Interviewer: The target is a stress responsive protein from Actinomycetota: MIKHIVAWNFADEAEGADKATNVALAAKALRELPDKVPGILEFEVITPQDGLDTSFDLALYSVFTDADALSGYAVHPAHLPVVALIKARVTGRSVIDYDPAESA

The starting antibody Fv, numbered sequentially along each chain, is: VH: EVKLQESGPGLVAPSQSLSITCTVSGFRLTSDGINWVRQPPGKGLEWLGMILGFRKTYYNSALKSRLSISKDNSKSQVFLKMNSLQTDDTARYYCARMNFEDIDDDGFYWGQGTSVTVSS VL: DIELTQSPASLAVSLGQRATISCRASKSRYDYFKYNMFWYQQKPGQPPKLLIYLFSLRASGVPDRFWGSGSGTDFTLNIHPVEEEDAATYYCQHFGPKPTTFGAGTKLEIK

Structure prediction before any mutation:
Amino acid sequence: MIKHIVAWNFADEAEGADKATNVALAAKALRELPDKVPGILEFEVITPQDGLDTSFDLALYSVFTDADALSGYAVHPAHLPVVALIKARVTGRSVIDYDPAESA
Amino acid sequence: EVKLQESGPGLVAPSQSLSITCTVSGFRLTSDGINWVRQPPGKGLEWLGMILGFRKTYYNSALKSRLSISKDNSKSQVFLKMNSLQTDDTARYYCARMNFEDIDDDGFYWGQGTSVTVSS
Amino acid sequence: DIELTQSPASLAVSLGQRATISCRASKSRYDYFKYNMFWYQQKPGQPPKLLIYLFSLRASGVPDRFWGSGSGTDFTLNIHPVEEEDAATYYCQHFGPKPTTFGAGTKLEIK
């Protein structure tokens, strides 16, 4: 299995909307993907919570059956419009992929 | 600076195999995909296949039995192999970067291509 | 497999006028199909260059006189006003790992 963790920071304003609206749009678009893309075991879309610390505006914790499933997700037709939606609204993206069986 | 350069044999006899190397710089093959596309002289573009960061490959179904795409991440090289060449495989062969997270001129940048002629 | 039919095969347009290039897909697989449609420009002796991705979004550095539109199976690339540097062949592409397909191309000439 492969874990895919992504975090974003959003512009204060983008695409005619404020940060809160754009984060909600991105979160909604992400949450629709597990119904369309095969090989997803876990797919948690994370927004900051009152009283808990954060350095980013939106995060994704996801788990794929294997590296082939993650590769297929990266180019899946359903995923591409979500990439474009998010890219138009963010100032930064951070990612880490890892195999938990190879973590010591 | 993103660069892709194709290197091939130029001339190949019918029934032989084609091997083309795409050497890249300015991005990482571990994260980015590479497409292979060919263009016969005076004709349109034909997609051959792709290889992704984790080595997942996809092929044009009409050519799949003759194609193999592989890579060496440490050498920044992607390899196209095509078997059983015929004269209608004569074309310019391109490799192209594919990165949707870096979608600008550089995220979908193409090499200049290499000419391959299949002739006796 | 999805086939793409481009029309016209060639057109000649005067400077400052509008060029419209059509691309029709043989079928639409799903409701997000339009997001798989891309447009490329290829000038003689050069590799193709991405113009439009996800049917309507301009690639970096592409002037706003280029725009894409479409829905269902019918897609267009528009150029207005046409400039001398726009003389090229334009290809539509359906992006997909199963499969990726190009249209036959449309050659734009300047009168």

Designer: All structures here, and all judgments of whether a change helps, hurts or preserves binding, are computed rather than measured.

Interviewer: What does heavy-chain G53->W do?

Designer: It scores far below the starting design, which remains the working design. This CDR-H2 glycine has no steady target contact, yet with tryptophan the complex cannot be modelled reliably. The loop may need glycine's small size or backbone flexibility.

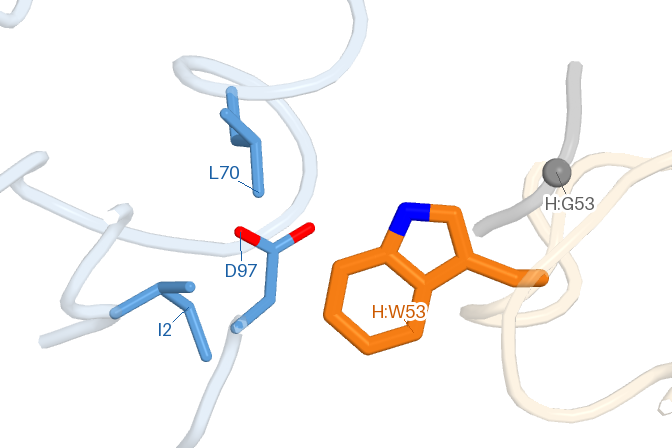
Heavy-chain G53->W beside target I2, L70 and D97, with the old side chain gray, the new one orange and target residues blue. Each close-up shows one of several predicted models, with close polar atoms joined by dashes; some don't hold up in repeat predictions, and the text doesn't count them.

Interviewer: And heavy-chain L52->K + Y58->F with light-chain Y53->D + L54->N?

Designer: This mutant ranks far lower, again without a trustworthy placement. Heavy-chain L52 rests against target S71 and V75, and light-chain L54 against L80 and A84, while the two tyrosines make little or no contact. Putting polar groups on those largely nonpolar patches is a plausible cost.

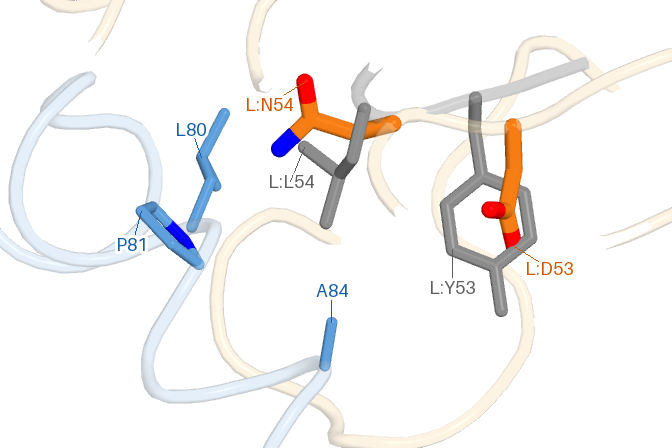
Light-chain L54->N + Y53->D, laid onto the earlier pose, with target L80, P81 and A84.

Interviewer: What about heavy-chain G33->V + F54->R + K56->T?

Designer: It is predicted to bind far more tightly and becomes the working design. In CDR-H1, V33 reaches target S71 and V75, which glycine did not. In CDR-H2, R54 trades phenylalanine's packing on A67 and L70 for a salt bridge to D66, and T56 hydrogen-bonds to D68, which lysine merely leaned on. The pose shifts, and backbone hydrogen bonds link heavy-chain 54 through 56 to D68 and G53 to S71. Polar partners seem to suit this acidic spot, though the three mutations share the credit.

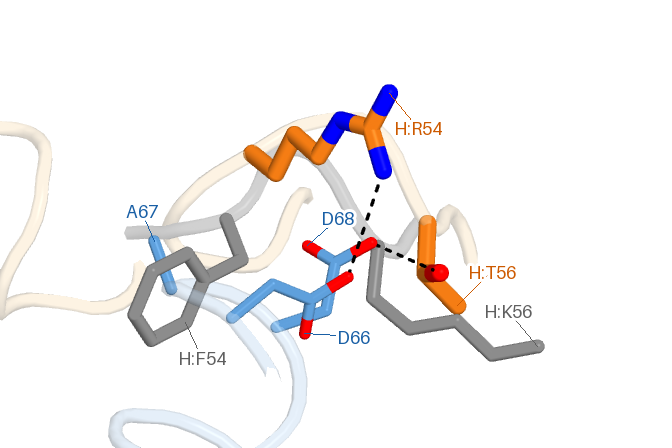
Heavy-chain F54->R + K56->T with target D66, A67 and D68, the old binder laid onto the new pose.

Interviewer: How does heavy-chain S31->P + F100->W + E101->P with light-chain Y35->H fare?

Designer: It is computed to be strongly unfavorable. In CDR-H3, proline removes E101's salt bridge to target R93 and hydrogen bond to H79, a likely cost, while W100 still covers L80 and V83. Heavy-chain position 31 gives up a hydrogen bond to D97 for a backbone one to S71, and light-chain H35 no longer reaches A84.

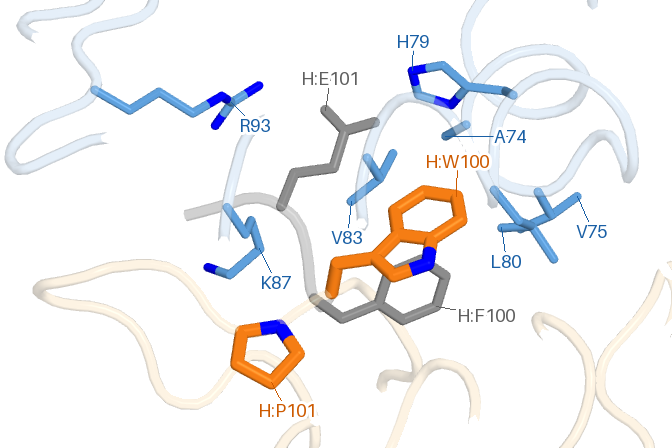
Heavy-chain F100->W + E101->P with target A74, V75, H79, L80, V83, K87 and R93.

Interviewer: Take heavy-chain T30->L + S31->Y with light-chain Y30->M.

Designer: That ranks about level, so the working design stays. Heavy-chain L30 sits more fully against target A67, and Y31 replaces the D97 hydrogen bond with packing on I2 and L70. Light-chain position 30 loses P77. The gains and losses may cancel, or these positions may matter little.

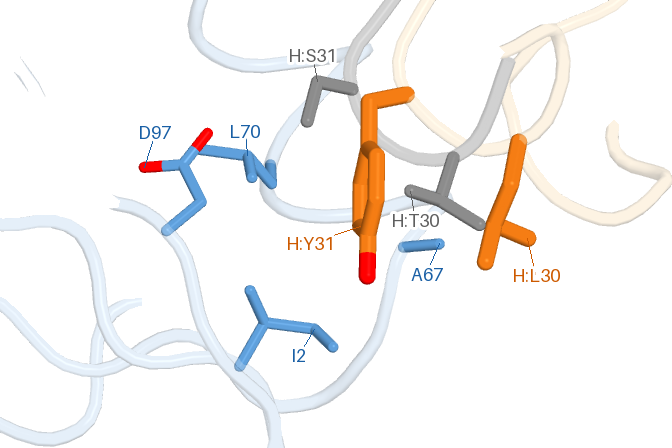
Heavy-chain S31->Y + T30->L with target I2, A67, L70 and D97.

Interviewer: What happens with heavy-chain R54->K + D102->S and light-chain N36->R?

Designer: Predicted binding is weaker. K54 keeps the positive charge but loses the salt bridge to target D66, perhaps because it lacks arginine's broad guanidinium group. S102 drops aspartate's bonds to K87 and R93. Light-chain R36 gains packing on P77, apparently too little to compensate.

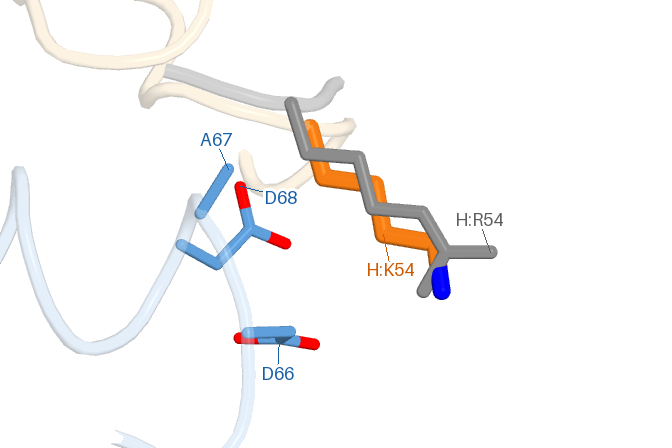
Heavy-chain R54->K with target D66, A67 and D68.

Interviewer: And heavy-chain M98->L alone?

Designer: It is computed to be roughly neutral and is not kept. Neither side chain touches the target consistently at this CDR-H3 position, and the two are similarly hydrophobic.

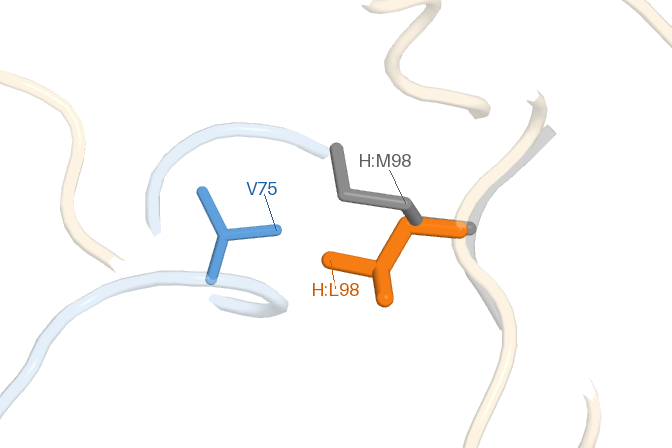
Heavy-chain M98->L with target V75.

Interviewer: What does heavy-chain F100->I give?

Designer: It scores above the working design and replaces it. Isoleucine keeps target L80 and V83 and adds A74, though the backbone bond to K87 goes. Neighboring E101 gains hydrogen bonds to H4 and R93, while D102 lets go of K87 and R93. A compact, branched side chain seems to fit this hydrophobic patch better than a ring, letting the loop resettle.

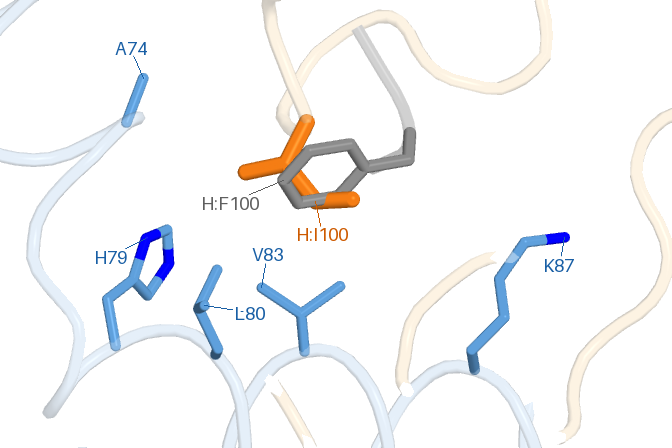
Heavy-chain F100->I with target A74, H79, L80, V83 and K87.

Interviewer: How about heavy-chain V33->N + G53->S + R54->G?

Designer: This ranks much lower. N33 and S53 both hydrogen-bond to target S71, but valine's packing on S71 and V75 disappears, as does arginine's salt bridge to D66. Heavy-chain I100 also loses its hydrophobic patch, suggesting that the disturbance spreads beyond the mutated loops.

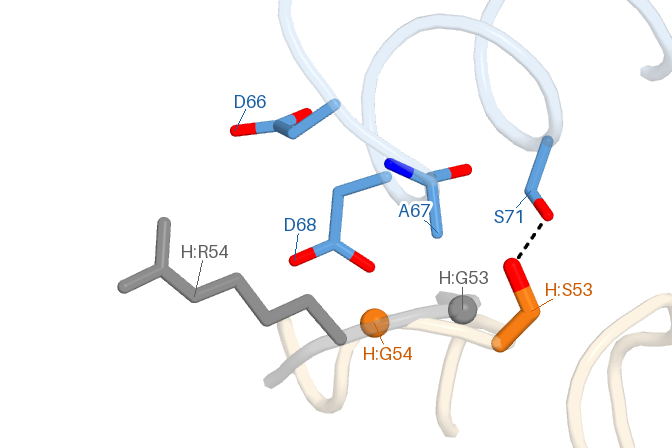
Heavy-chain G53->S + R54->G with target D66, A67, D68 and S71.

Interviewer: And heavy-chain D104->S with light-chain Y30->F + P97->A?

Designer: The mutant is predicted to bind much more weakly. Serine cannot replace D104's salt bridge to target K87, and light-chain F30 loses P77. Light-chain A97 keeps V75 and adds a backbone hydrogen bond to it, but heavy-chain I100 slips off A74 and L80. I suspect the salt bridge more than P77, since losing that contact with light-chain M30 was tolerated.

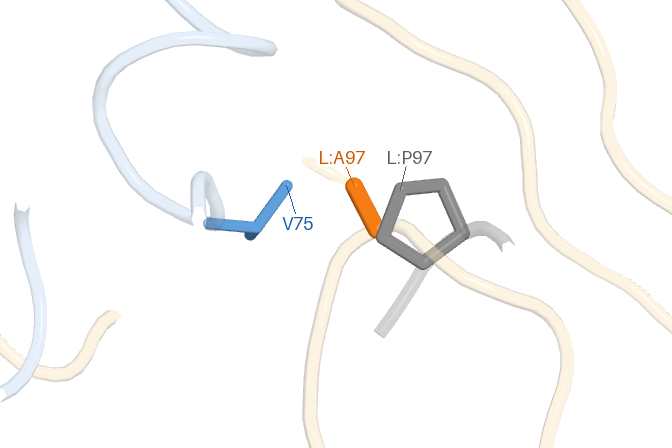
Light-chain P97->A with target V75.

Interviewer: What of heavy-chain T56->Y with light-chain Y32->L + L54->V?

Designer: It scores far below the working design, and the pose changes. Heavy-chain Y56 abandons threonine's hydrogen bonds to target D68 for contact with P38 and A69. Light-chain L32 leaves P77, A78 and P81 for A29, while V54 only grazes A84, where leucine covered L80, V83 and A84. Three likely anchors are disturbed at once.

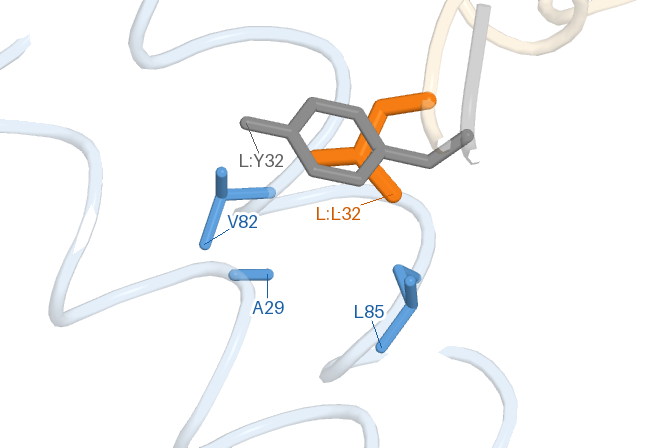
Light-chain Y32->L with target A29, V82 and L85, the old binder laid onto the new pose.

Interviewer: Consider heavy-chain D104->Q with light-chain N36->M + F95->Y.

Designer: The combination is computed to be highly unfavorable. Light-chain M36 improves contact with target P77 and L80, but Y95 keeps only V75 and loses L80, perhaps because its hydroxyl suits that nonpolar surface poorly. Neutral Q104 loses the K87 salt bridge, and heavy-chain R54's bridge to D66 breaks too.

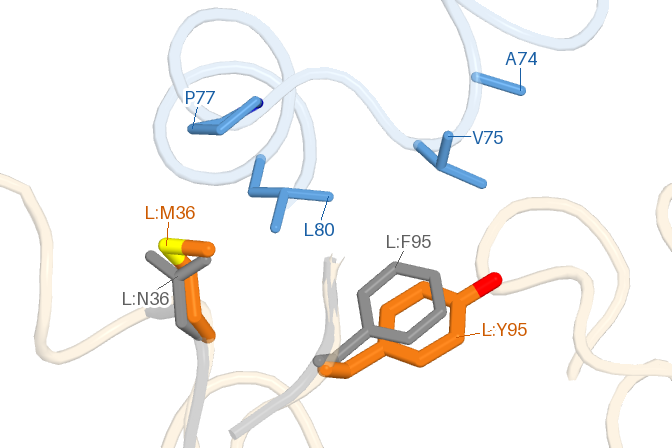
Light-chain F95->Y + N36->M with target A74, V75, P77 and L80.

Interviewer: What about heavy-chain R55->E + D102->S with light-chain N36->Q + K98->E?

Designer: This ranks higher, and all four mutations enter the working design. Light-chain Q36, longer than asparagine, settles against target P77 and L80, and heavy-chain E101 gains Y73. Heavy-chain D102 has no steady contact left to lose, and light-chain position 98 has none either way. Heavy-chain E55 keeps the backbone bond to D68 but brings a like charge close to it, so the contacts only partly explain the gain.

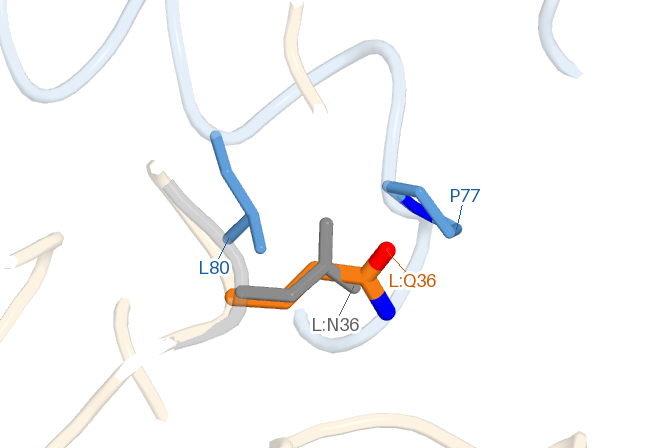
Light-chain N36->Q with target P77 and L80.

Interviewer: Does heavy-chain S31->T change anything?

Designer: It scores about the same, so serine stays. Both residues lie against target L70, and the extra methyl group finds no new partner.

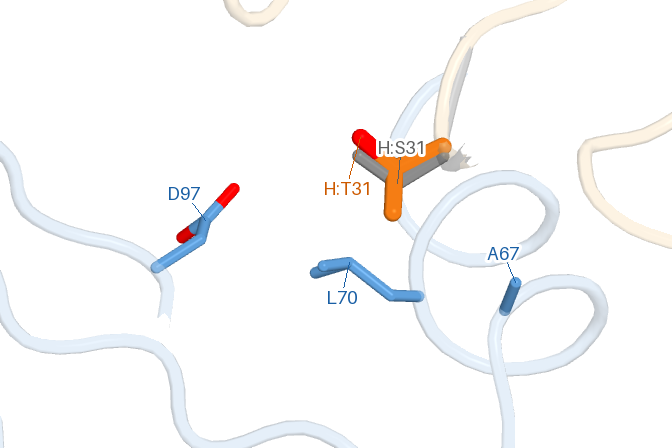
Heavy-chain S31->T with target A67, L70 and D97.

Interviewer: And heavy-chain S31->N with light-chain Y32->L + F95->L + G96->Q?

Designer: It is predicted to bind more weakly. Heavy-chain N31 retains target L70, so the light chain is the likelier cause. There, L32 keeps P81 but loses P77 and A78, L95 loses V75 and merely brushes L80, and Q96 scarcely reaches P77. Leucine seems to cover this surface less well than the aromatic rings.

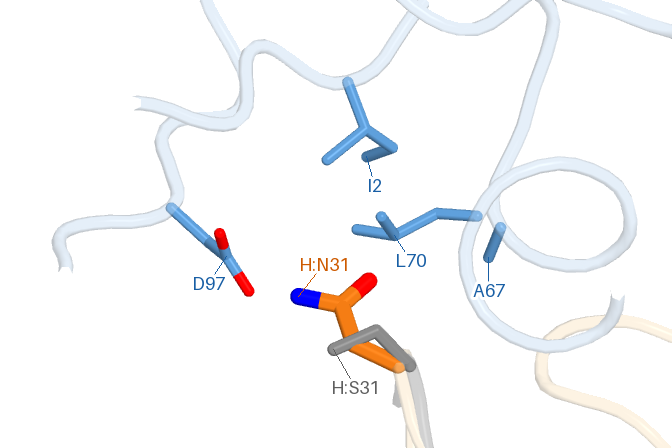
Heavy-chain S31->N with target I2, A67, L70 and D97.

Interviewer: How does heavy-chain L52->H + D104->Q with light-chain L54->F compare?

Designer: It ranks far lower. Light-chain F54 touches the same target residues as leucine: L80, V83 and A84. Heavy-chain H52 gains a hydrogen bond to S71 but leaves D68, and the neighboring bonds from G53 to D68 and R54 to D66 vanish. Q104 again forfeits the K87 salt bridge, so both charged anchors are missing.

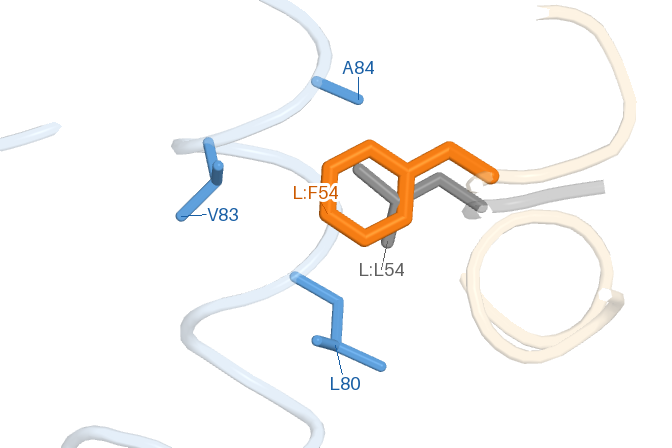
Light-chain L54->F with target L80, V83 and A84.

Interviewer: What does heavy-chain V33->P + I100->V with light-chain Y53->F do?

Designer: It scores far below the working design. The mutated sites don't show why: P33 keeps target S71 and V75, V100 keeps isoleucine's partners and adds V75, and light-chain F53 moves closer against K87. Elsewhere, heavy-chain L52 loses S71, and E101 loses H4 and Y73. Altered loop shape is a possible cause.

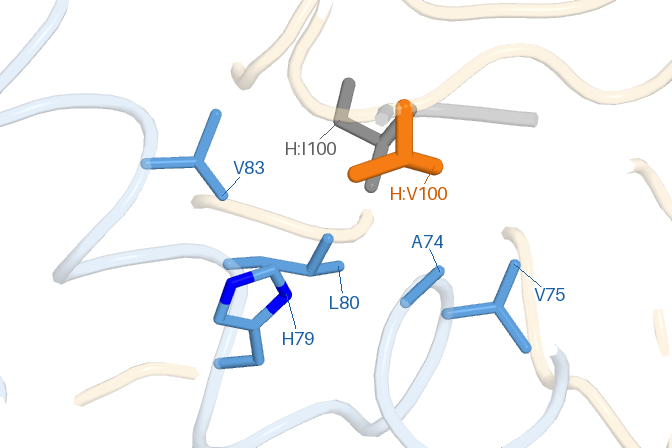
Heavy-chain I100->V with target A74, V75, H79, L80 and V83.

Interviewer: And heavy-chain G53->Q + R54->A with light-chain L57->G?

Designer: Predicted binding is far weaker. Q53 touches target S71 but loses glycine's backbone bonds to D68 and S71, and A54 cannot form the D66 salt bridge. Light-chain G57 loses leucine's contact with K87, and heavy-chain V33 comes away from S71 and V75. Much of the network around the acidic patch unravels.

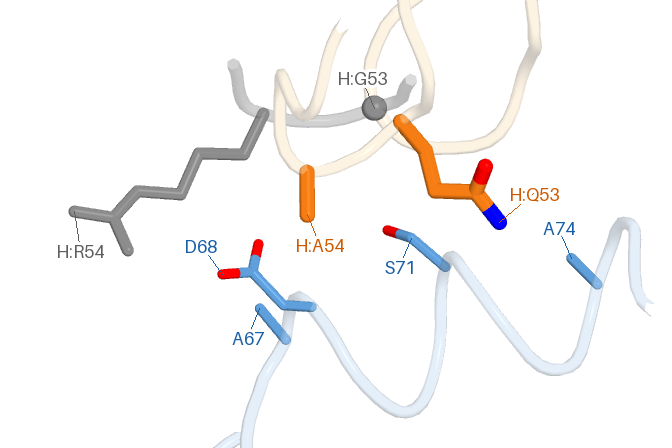
Heavy-chain R54->A + G53->Q with target A67, D68, S71 and A74, the old binder laid onto the new pose.

Interviewer: Which design comes out best overall?

Designer: The one carrying heavy-chain G33->V + F54->R + R55->E + K56->T + F100->I + D102->S and light-chain N36->Q + K98->E. It ranks far above the start, with a confidently predicted interface. Its sequence is: VH: EVKLQESGPGLVAPSQSLSITCTVSGFRLTSDVINWVRQPPGKGLEWLGMILGRETTYYNSALKSRLSISKDNSKSQVFLKMNSLQTDDTARYYCARMNIESIDDDGFYWGQGTSVTVSS VL: DIELTQSPASLAVSLGQRATISCRASKSRYDYFKYQMFWYQQKPGQPPKLLIYLFSLRASGVPDRFWGSGSGTDFTLNIHPVEEEDAATYYCQHFGPEPTTFGAGTKLEIK

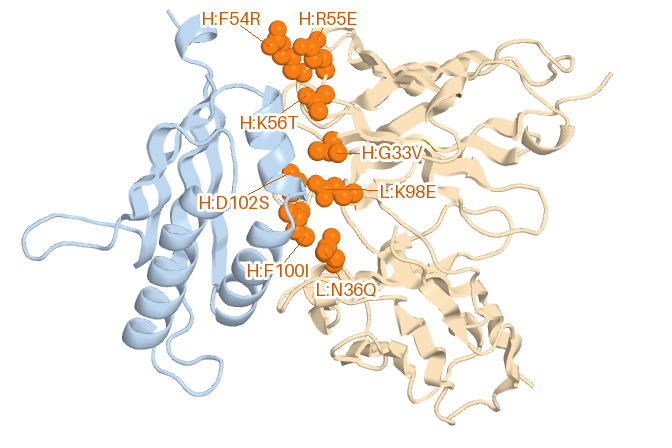
The final complex, with the target pale blue, the binder pale orange and side chains that differ from the start as orange spheres.

Interviewer: So what does this target want from a binder?

Designer: The predictions favor a hydrophobic center flanked by polar anchors. At target D66 and D68, they favor heavy-chain arginine at 54, threonine at 56 and glycine at 53, with V33 and L52 packing around S71. On the other side, they favor acidic heavy-chain residues: E101 for R93, H4 and H79, and D104 for K87.

Between these, the target's helical surface from A74 to A84 suits branched aliphatic residues at heavy-chain 100, best as isoleucine, and light-chain 54, best as leucine. Aromatic light-chain Y32, Y35 and F95 complete the cover, with Q36 alongside. Heavy-chain 30, 31 and 98 appear more tolerant.

The predictions argue against replacing heavy-chain G53, neutralizing the salt bridges, shrinking those light-chain aromatics, or putting proline at heavy-chain 33 or 101. Most of these preferences are inferred from combined mutations; only heavy-chain G53->W, F100->I, M98->L and S31->T stand alone.